User: The target is the bacterial ribonuclease VapC.

Target sequence: MGLLLDSDVIIDHLNNKSDYLSSIVSISKEDLFISIINWSEIMYGIRKSKSPIKATKQFTSFIIDLDIKIFELDLKVADKFIDIKIDLEKKGTRLEDFDLIIASTAIVNNLTLITKNVKHFSRIPDIQIYPKITS

Starting binder: MDELLDELYDLLASQPMSPRSRRRLRRAVERAKGGSREAQEEFLSVAKDLIVEFVQDGRIILELIELINAIREAIRQ

All structures and outcomes here are computed rather than measured, so experiments might disagree.

The first round puts threonine in place of the binder's Val52, which rests against the target's Thr60 and Ser61 from helix 3. How does predicted affinity compare with the starting design, our reference?

Expert: It falls short, and the model cannot place the binder reliably. Threonine has valine's shape but trades a methyl for a hydroxyl, which probably suits this contact poorly.

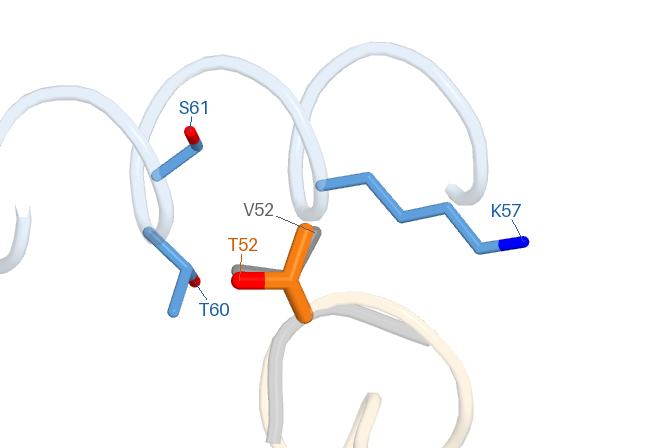
Threonine in place of Val52 near the target's Lys57, Thr60 and Ser61, with the old side chain gray, the new one orange and target residues blue. In every panel, a dashed line is a polar contact in that particular model; the discussion ignores those that don't recur across predictions.

User: Is predicted binding stronger or weaker with alanine in place of that same Val52?

Expert: Much weaker, again without a dependable bound structure. Alanine is probably too short to cover the target's Thr60 and Ser61.

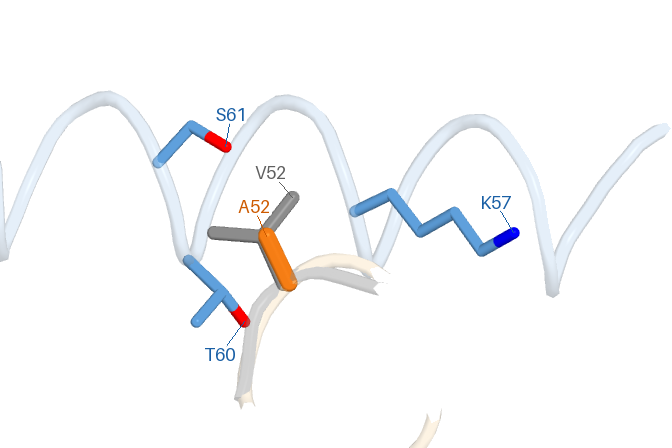
Alanine in place of Val52, by the target's Lys57, Thr60 and Ser61.

User: The binder's loop residue Gln56 hydrogen-bonds to the target's Ile53 backbone and touches Ile53 and Thr56. Is modelled binding better with aspartate there, or not?

Expert: It's far worse, and the binder's placement becomes uncertain. Aspartate is shorter, charged and unable to donate a hydrogen bond, so it likely cannot replace the amide.

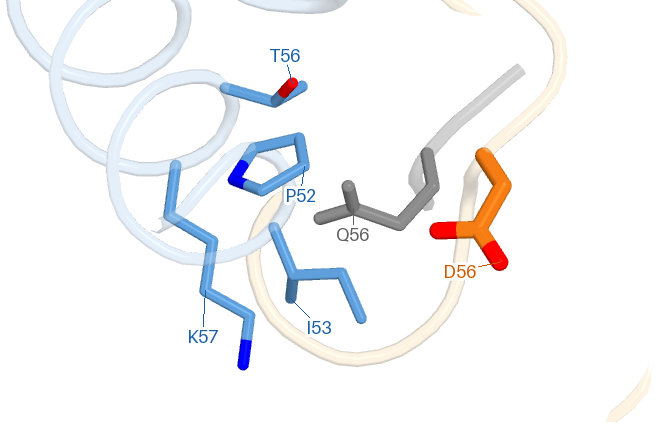
Aspartate in place of Gln56, by the target's Ile53 and Thr56.

User: Say we put tyrosine in place of the binder's Phe54, on helix 3 with no steady target contact. Gain, loss or no real change?

Expert: A predicted gain, and this becomes the reference. Tyrosine makes no lasting contact either, so the contacts don't explain it.

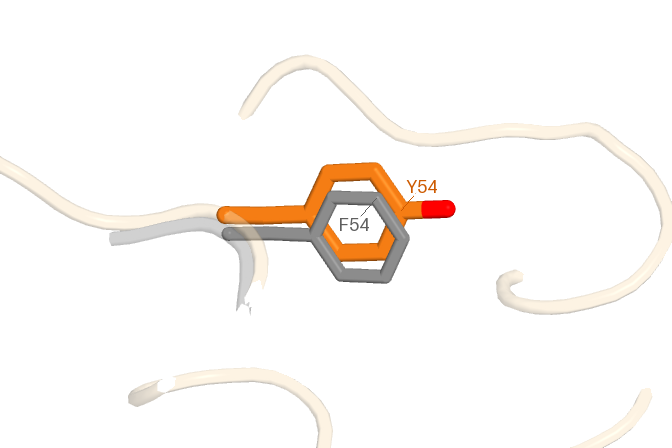
Tyrosine in place of Phe54, with no target residue close enough to draw.

User: On helix 3, the binder's Lys48 hydrogen-bonds to the target's Ser61, touches Ile64 and forms a salt bridge with Asp65. How does valine there compare?

Expert: It is predicted to trail the reference. Valine keeps only the Ile64 contact. The binder's Glu53 gains a salt bridge to the target's Lys57, but its Ile51, Val52 and Ile61 each lose a contact. Lysine's reach and charge both seem useful.

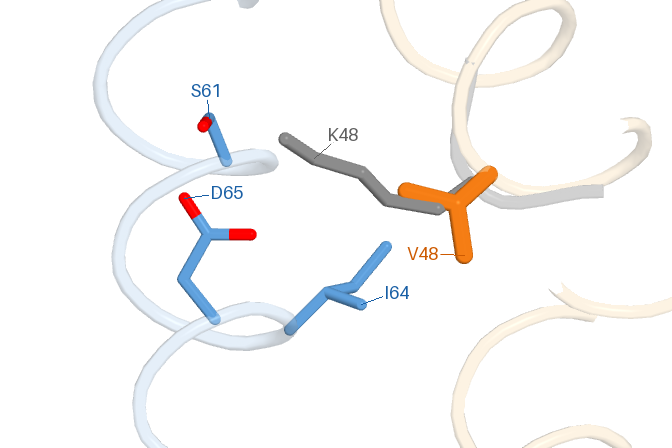
Valine in place of Lys48, by the target's Ser61, Ile64 and Asp65.

User: On helix 4, the binder's Arg76 pairs with the target's Asp67 but lies near the like-charged Lys69. Stronger or weaker with asparagine?

Expert: Weaker, by prediction. Asparagine holds no steady contact, suggesting that the salt bridge outweighs the repulsion.

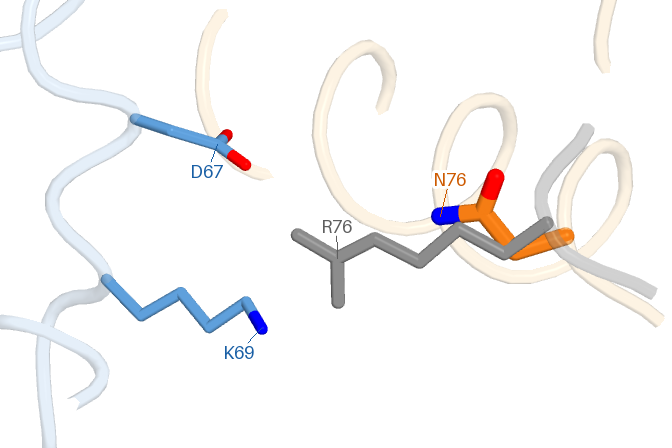
Asparagine in place of Arg76, by the target's Asp67 and Lys69.

User: In the reference, the binder's Val52 touches the target's Lys57, Thr60 and Ser61. Does isoleucine there improve predicted binding?

Expert: No, it's worse. Isoleucine keeps Lys57 and Ser61 but loses Thr60, and the binder's Ile51 comes off the target's Ile64. The extra carbon may push the helices apart.

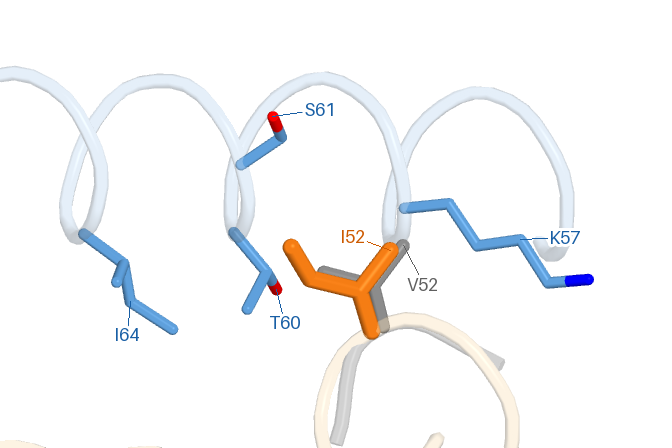
Isoleucine in place of Val52, by the target's Lys57, Thr60, Ser61 and Ile64.

User: The binder's Arg72, on helix 4, hydrogen-bonds to the target's Ile64 backbone and forms a salt bridge with Asp67. Gain or loss with glutamine?

Expert: A predicted loss. Glutamine only hydrogen-bonds to Asp67, and the salt bridges from the binder's Lys48 and Arg76 disappear too. This acidic patch appears to favor a long, positive side chain.

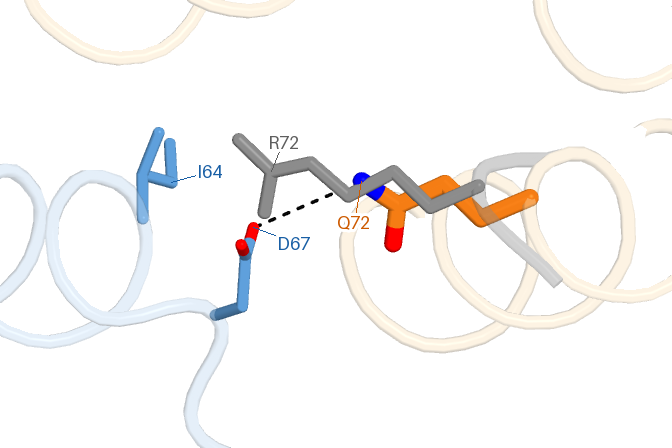
Glutamine in place of Arg72, by the target's Ile64 and Asp67.

User: The binder's Gly58, on helix 4, just grazes the target's Trp39, Met43 and Arg47. How does proline there compare?

Expert: Its predicted affinity falls far below the reference, with no trustworthy binding arrangement. There may be little room for a side chain, and proline also constrains the backbone.

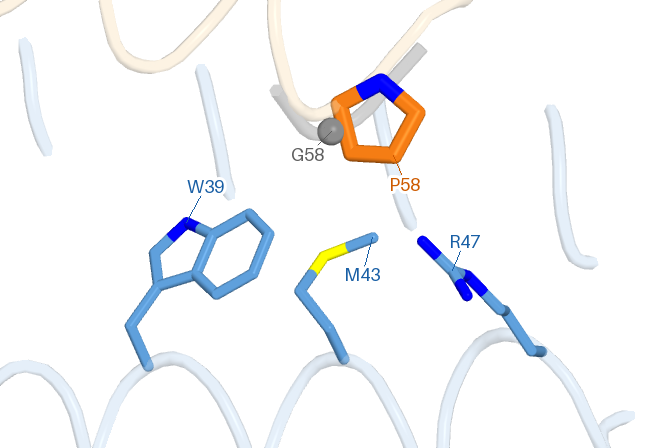
Proline in place of Gly58, by the target's Trp39, Met43 and Arg47.

User: On helix 4, the binder's Asn69 hydrogen-bonds to the target's Ile68 backbone. Is glutamine there stronger or weaker?

Expert: Stronger in the model, making this the reference. The hydrogen bond stays, perhaps more easily reached by the longer side chain. The binder's Glu53 gains a salt bridge to the target's Lys57, and binder Arg76 no longer crowds target Lys69, though binder Val52 loses target Thr60.

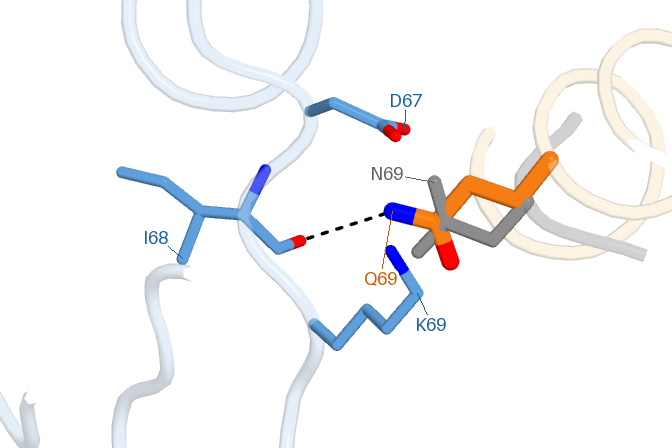
Glutamine in place of Asn69, by the target's Asp67, Ile68 and Lys69.

User: The binder's Leu62, on helix 4, lies against the target's Trp39. Is binding better with isoleucine, or not?

Expert: Predicted binding is essentially unchanged, so leucine stays. Isoleucine also meets Trp39, though the binder's Arg76 loses its salt bridge. Either hydrophobic shape seems acceptable.

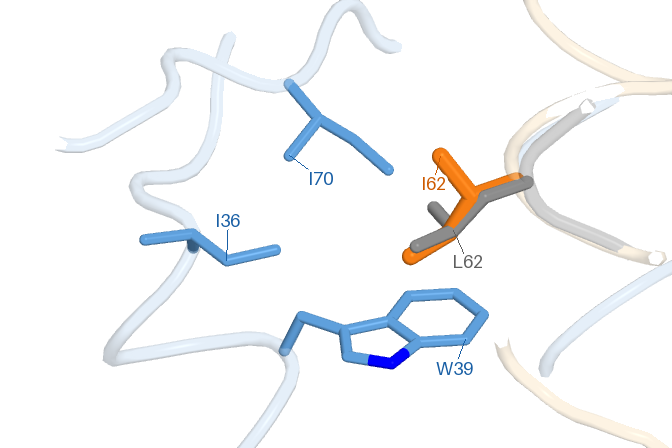
Isoleucine in place of Leu62, by the target's Ile36, Trp39 and Ile70.

User: Say we put tryptophan in place of the binder's Val52, now touching the target's Lys57 and Ser61. Gain or loss?

Expert: A large predicted loss, with no reliable complex. Since smaller, larger and more polar replacements all fare worse, the site probably fits valine closely.

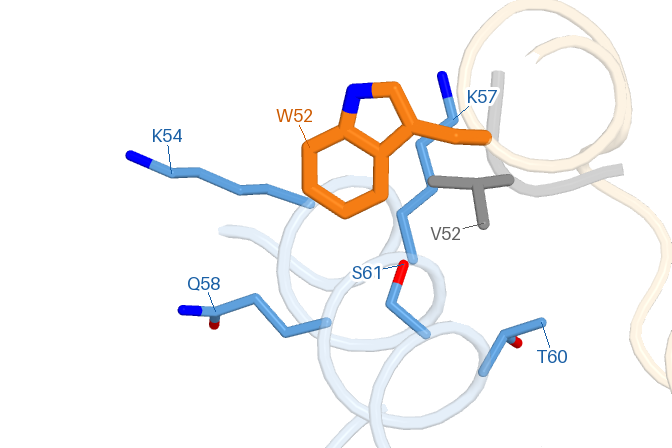
Tryptophan in place of Val52, by the target's Lys57, Thr60 and Ser61.

User: On helix 3, the binder's Glu53 forms a salt bridge with the target's Lys57. How does aspartate there compare?

Expert: It closely matches the reference in predicted affinity, and glutamate stays. Aspartate scarcely reaches Lys57, while the binder's Gln69 gains contact with the target's Lys69. The bridge may contribute little.

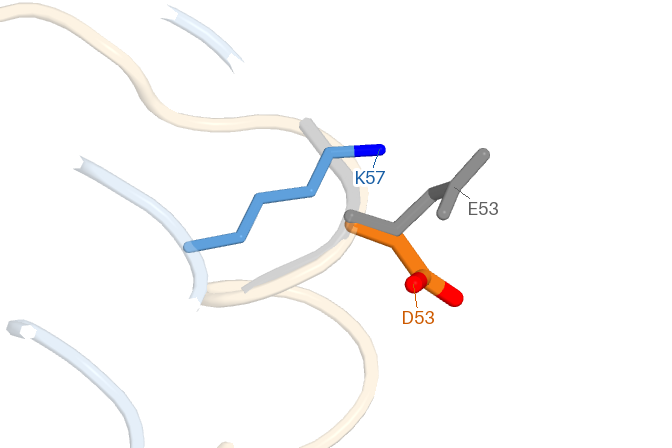
Aspartate in place of Glu53, by the target's Lys57.

User: Stronger or weaker with phenylalanine in place of the binder's Gly58, which brushes the target's Trp39 and Arg47?

Expert: Much weaker, as modelled. The ring does contact the target's Trp39, Met43, Phe59 and Ile63. However, binder Leu62 shifts from target Trp39 to Ile70, binder Ile68 loses target Ile64, and binder Arg76 loses its salt bridge. The added bulk probably displaces helix 4.

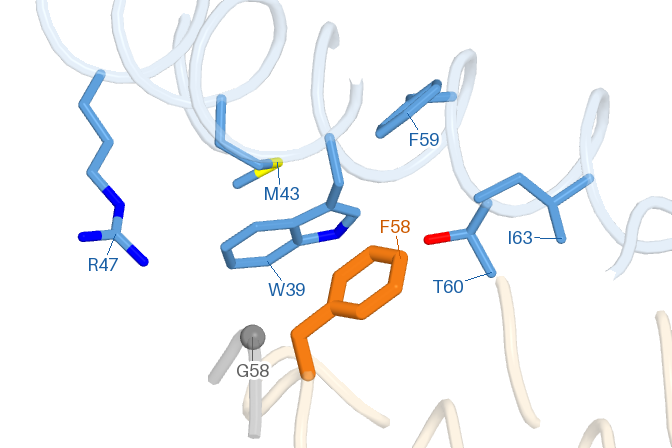
Phenylalanine in place of Gly58, by the target's Trp39, Met43, Phe59 and Ile63.

User: The binder's Ile51, on helix 3, sits against the target's Ile64. Is predicted binding better with glutamate?

Expert: No, it's far worse, and the model finds no convincing placement. Burying a charge against that hydrophobic side chain is likely costly.

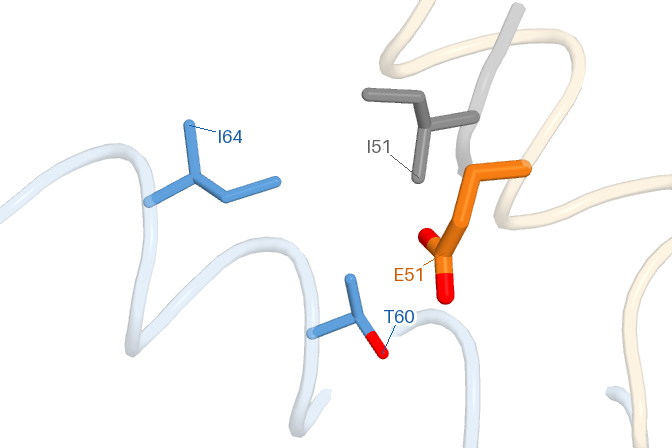
Glutamate in place of Ile51, by the target's Thr60 and Ile64.

User: Say we put glutamine in place of the binder's Glu53, the partner of the target's Lys57. Gain, loss or no real change?

Expert: No real change is predicted, so the reference holds. Glutamine hardly meets Lys57, and binder Gln69 again picks up target Lys69. As with aspartate, the salt bridge looks dispensable.

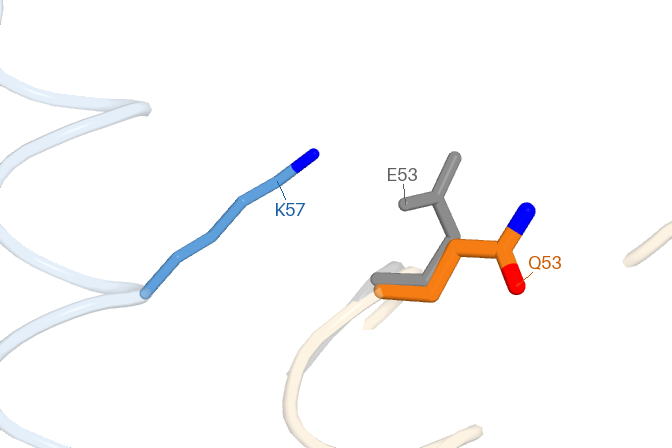
Glutamine in place of Glu53, by the target's Lys57.

User: On helix 4, the binder's Glu66 sits near the target's Glu72, a like charge. How does arginine there compare?

Expert: It is predicted to outperform the reference and replaces it. Arginine lies against Glu72, forms a salt bridge with it and hydrogen-bonds to the target's Ile70 backbone. The binder's Val52, Leu62 and Ile65 also gain contacts with the target's Thr60, Ile70 and Trp39, respectively. Turning repulsion into attraction is the likely cause.

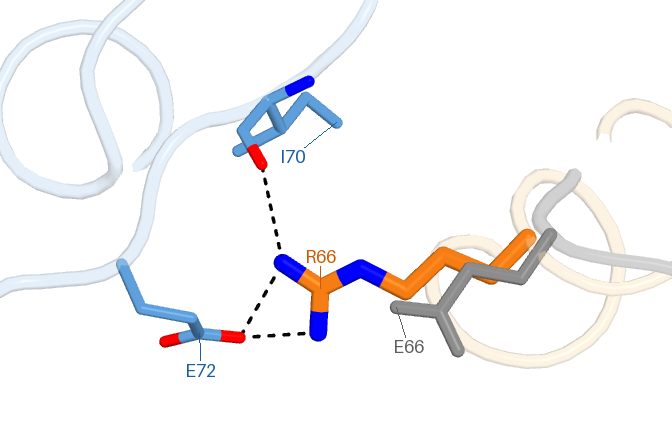
Arginine in place of Glu66, by the target's Ile70 and Glu72.

User: Stronger or weaker with tryptophan in place of that Arg66, which holds the target's Ile70 and Glu72?

Expert: Weaker, the model predicts. Tryptophan only skims Glu72, losing the salt bridge and hydrogen bond. Bulk apparently cannot substitute for charge here.

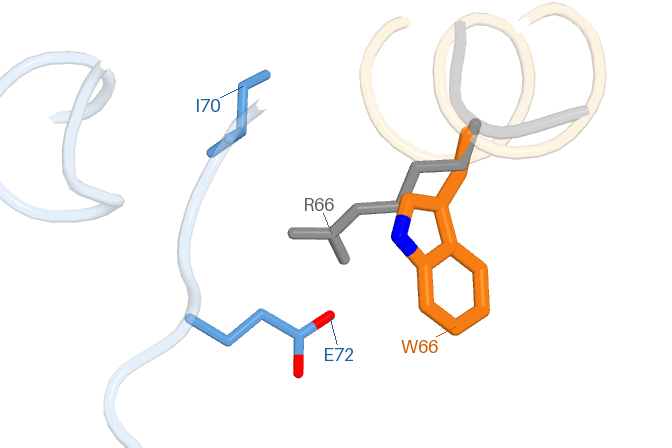
Tryptophan in place of Arg66, by the target's Ile70 and Glu72.

User: The binder's Asp10, on helix 1, has no steady target contact. Is binding better with asparagine, or not?

Expert: It is predicted to be about the same, so aspartate stays. Asparagine also stays clear of the target, which probably explains why.

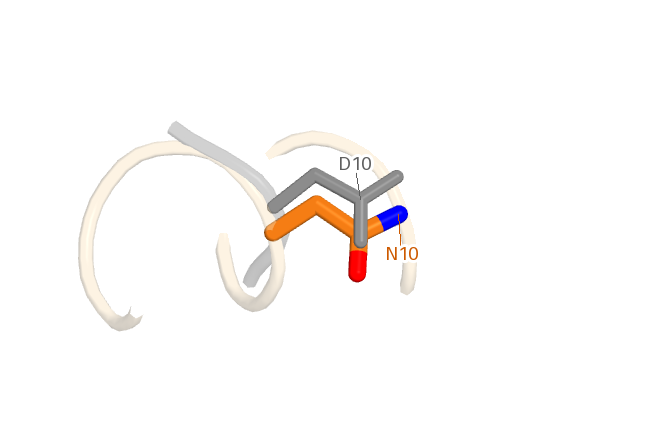
Asparagine in place of Asp10, with no target residue close enough to draw.

User: Which design is best overall, and what does this target want?

Expert: The best carries Tyr54, Arg66 and Gln69. It is predicted to bind far better than the start, with a confidently modelled interface.

Final binder: MDELLDELYDLLASQPMSPRSRRRLRRAVERAKGGSREAQEEFLSVAKDLIVEYVQDGRIILELIRLIQAIREAIRQ

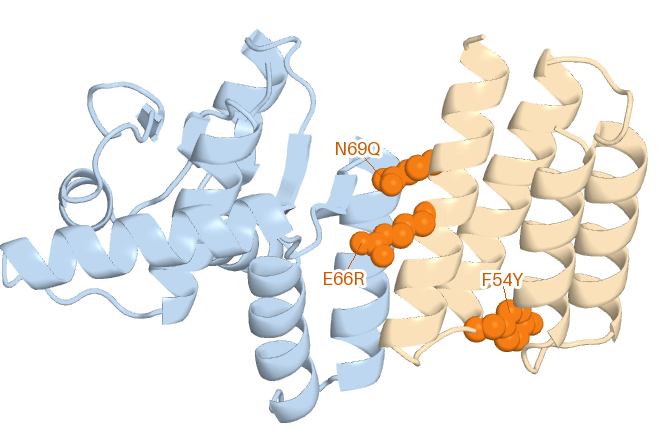
The final complex, with the target pale blue, the binder pale orange and the changed side chains as orange spheres.

The predictions favor hydrophobic side chains at binder positions 51, 61, 62, 65 and 68, covering the target's Trp39, Ile63, Ile64 and Ile70, though only 51 and 62 were varied. They favor valine at binder position 52 and glycine at 58.

Around these, they favor long, positive binder residues facing the target's acids: Lys48 for Asp65, Arg66 for Glu72 and Arg72 for Asp67. Arginine also beats asparagine at 76, although its contact is not steady in the final design. The binder's Gln56 and Gln69 supply hydrogen bonds to the target's backbone. Binder positions 10 and 53 tolerate the conservative changes tried, and Tyr54 helps for unexplained reasons.

The predictions argue against acids at binder positions 51, 56 and 66, resizing Val52 or making it polar, proline or bulk at 58, and neutralizing those positive side chains.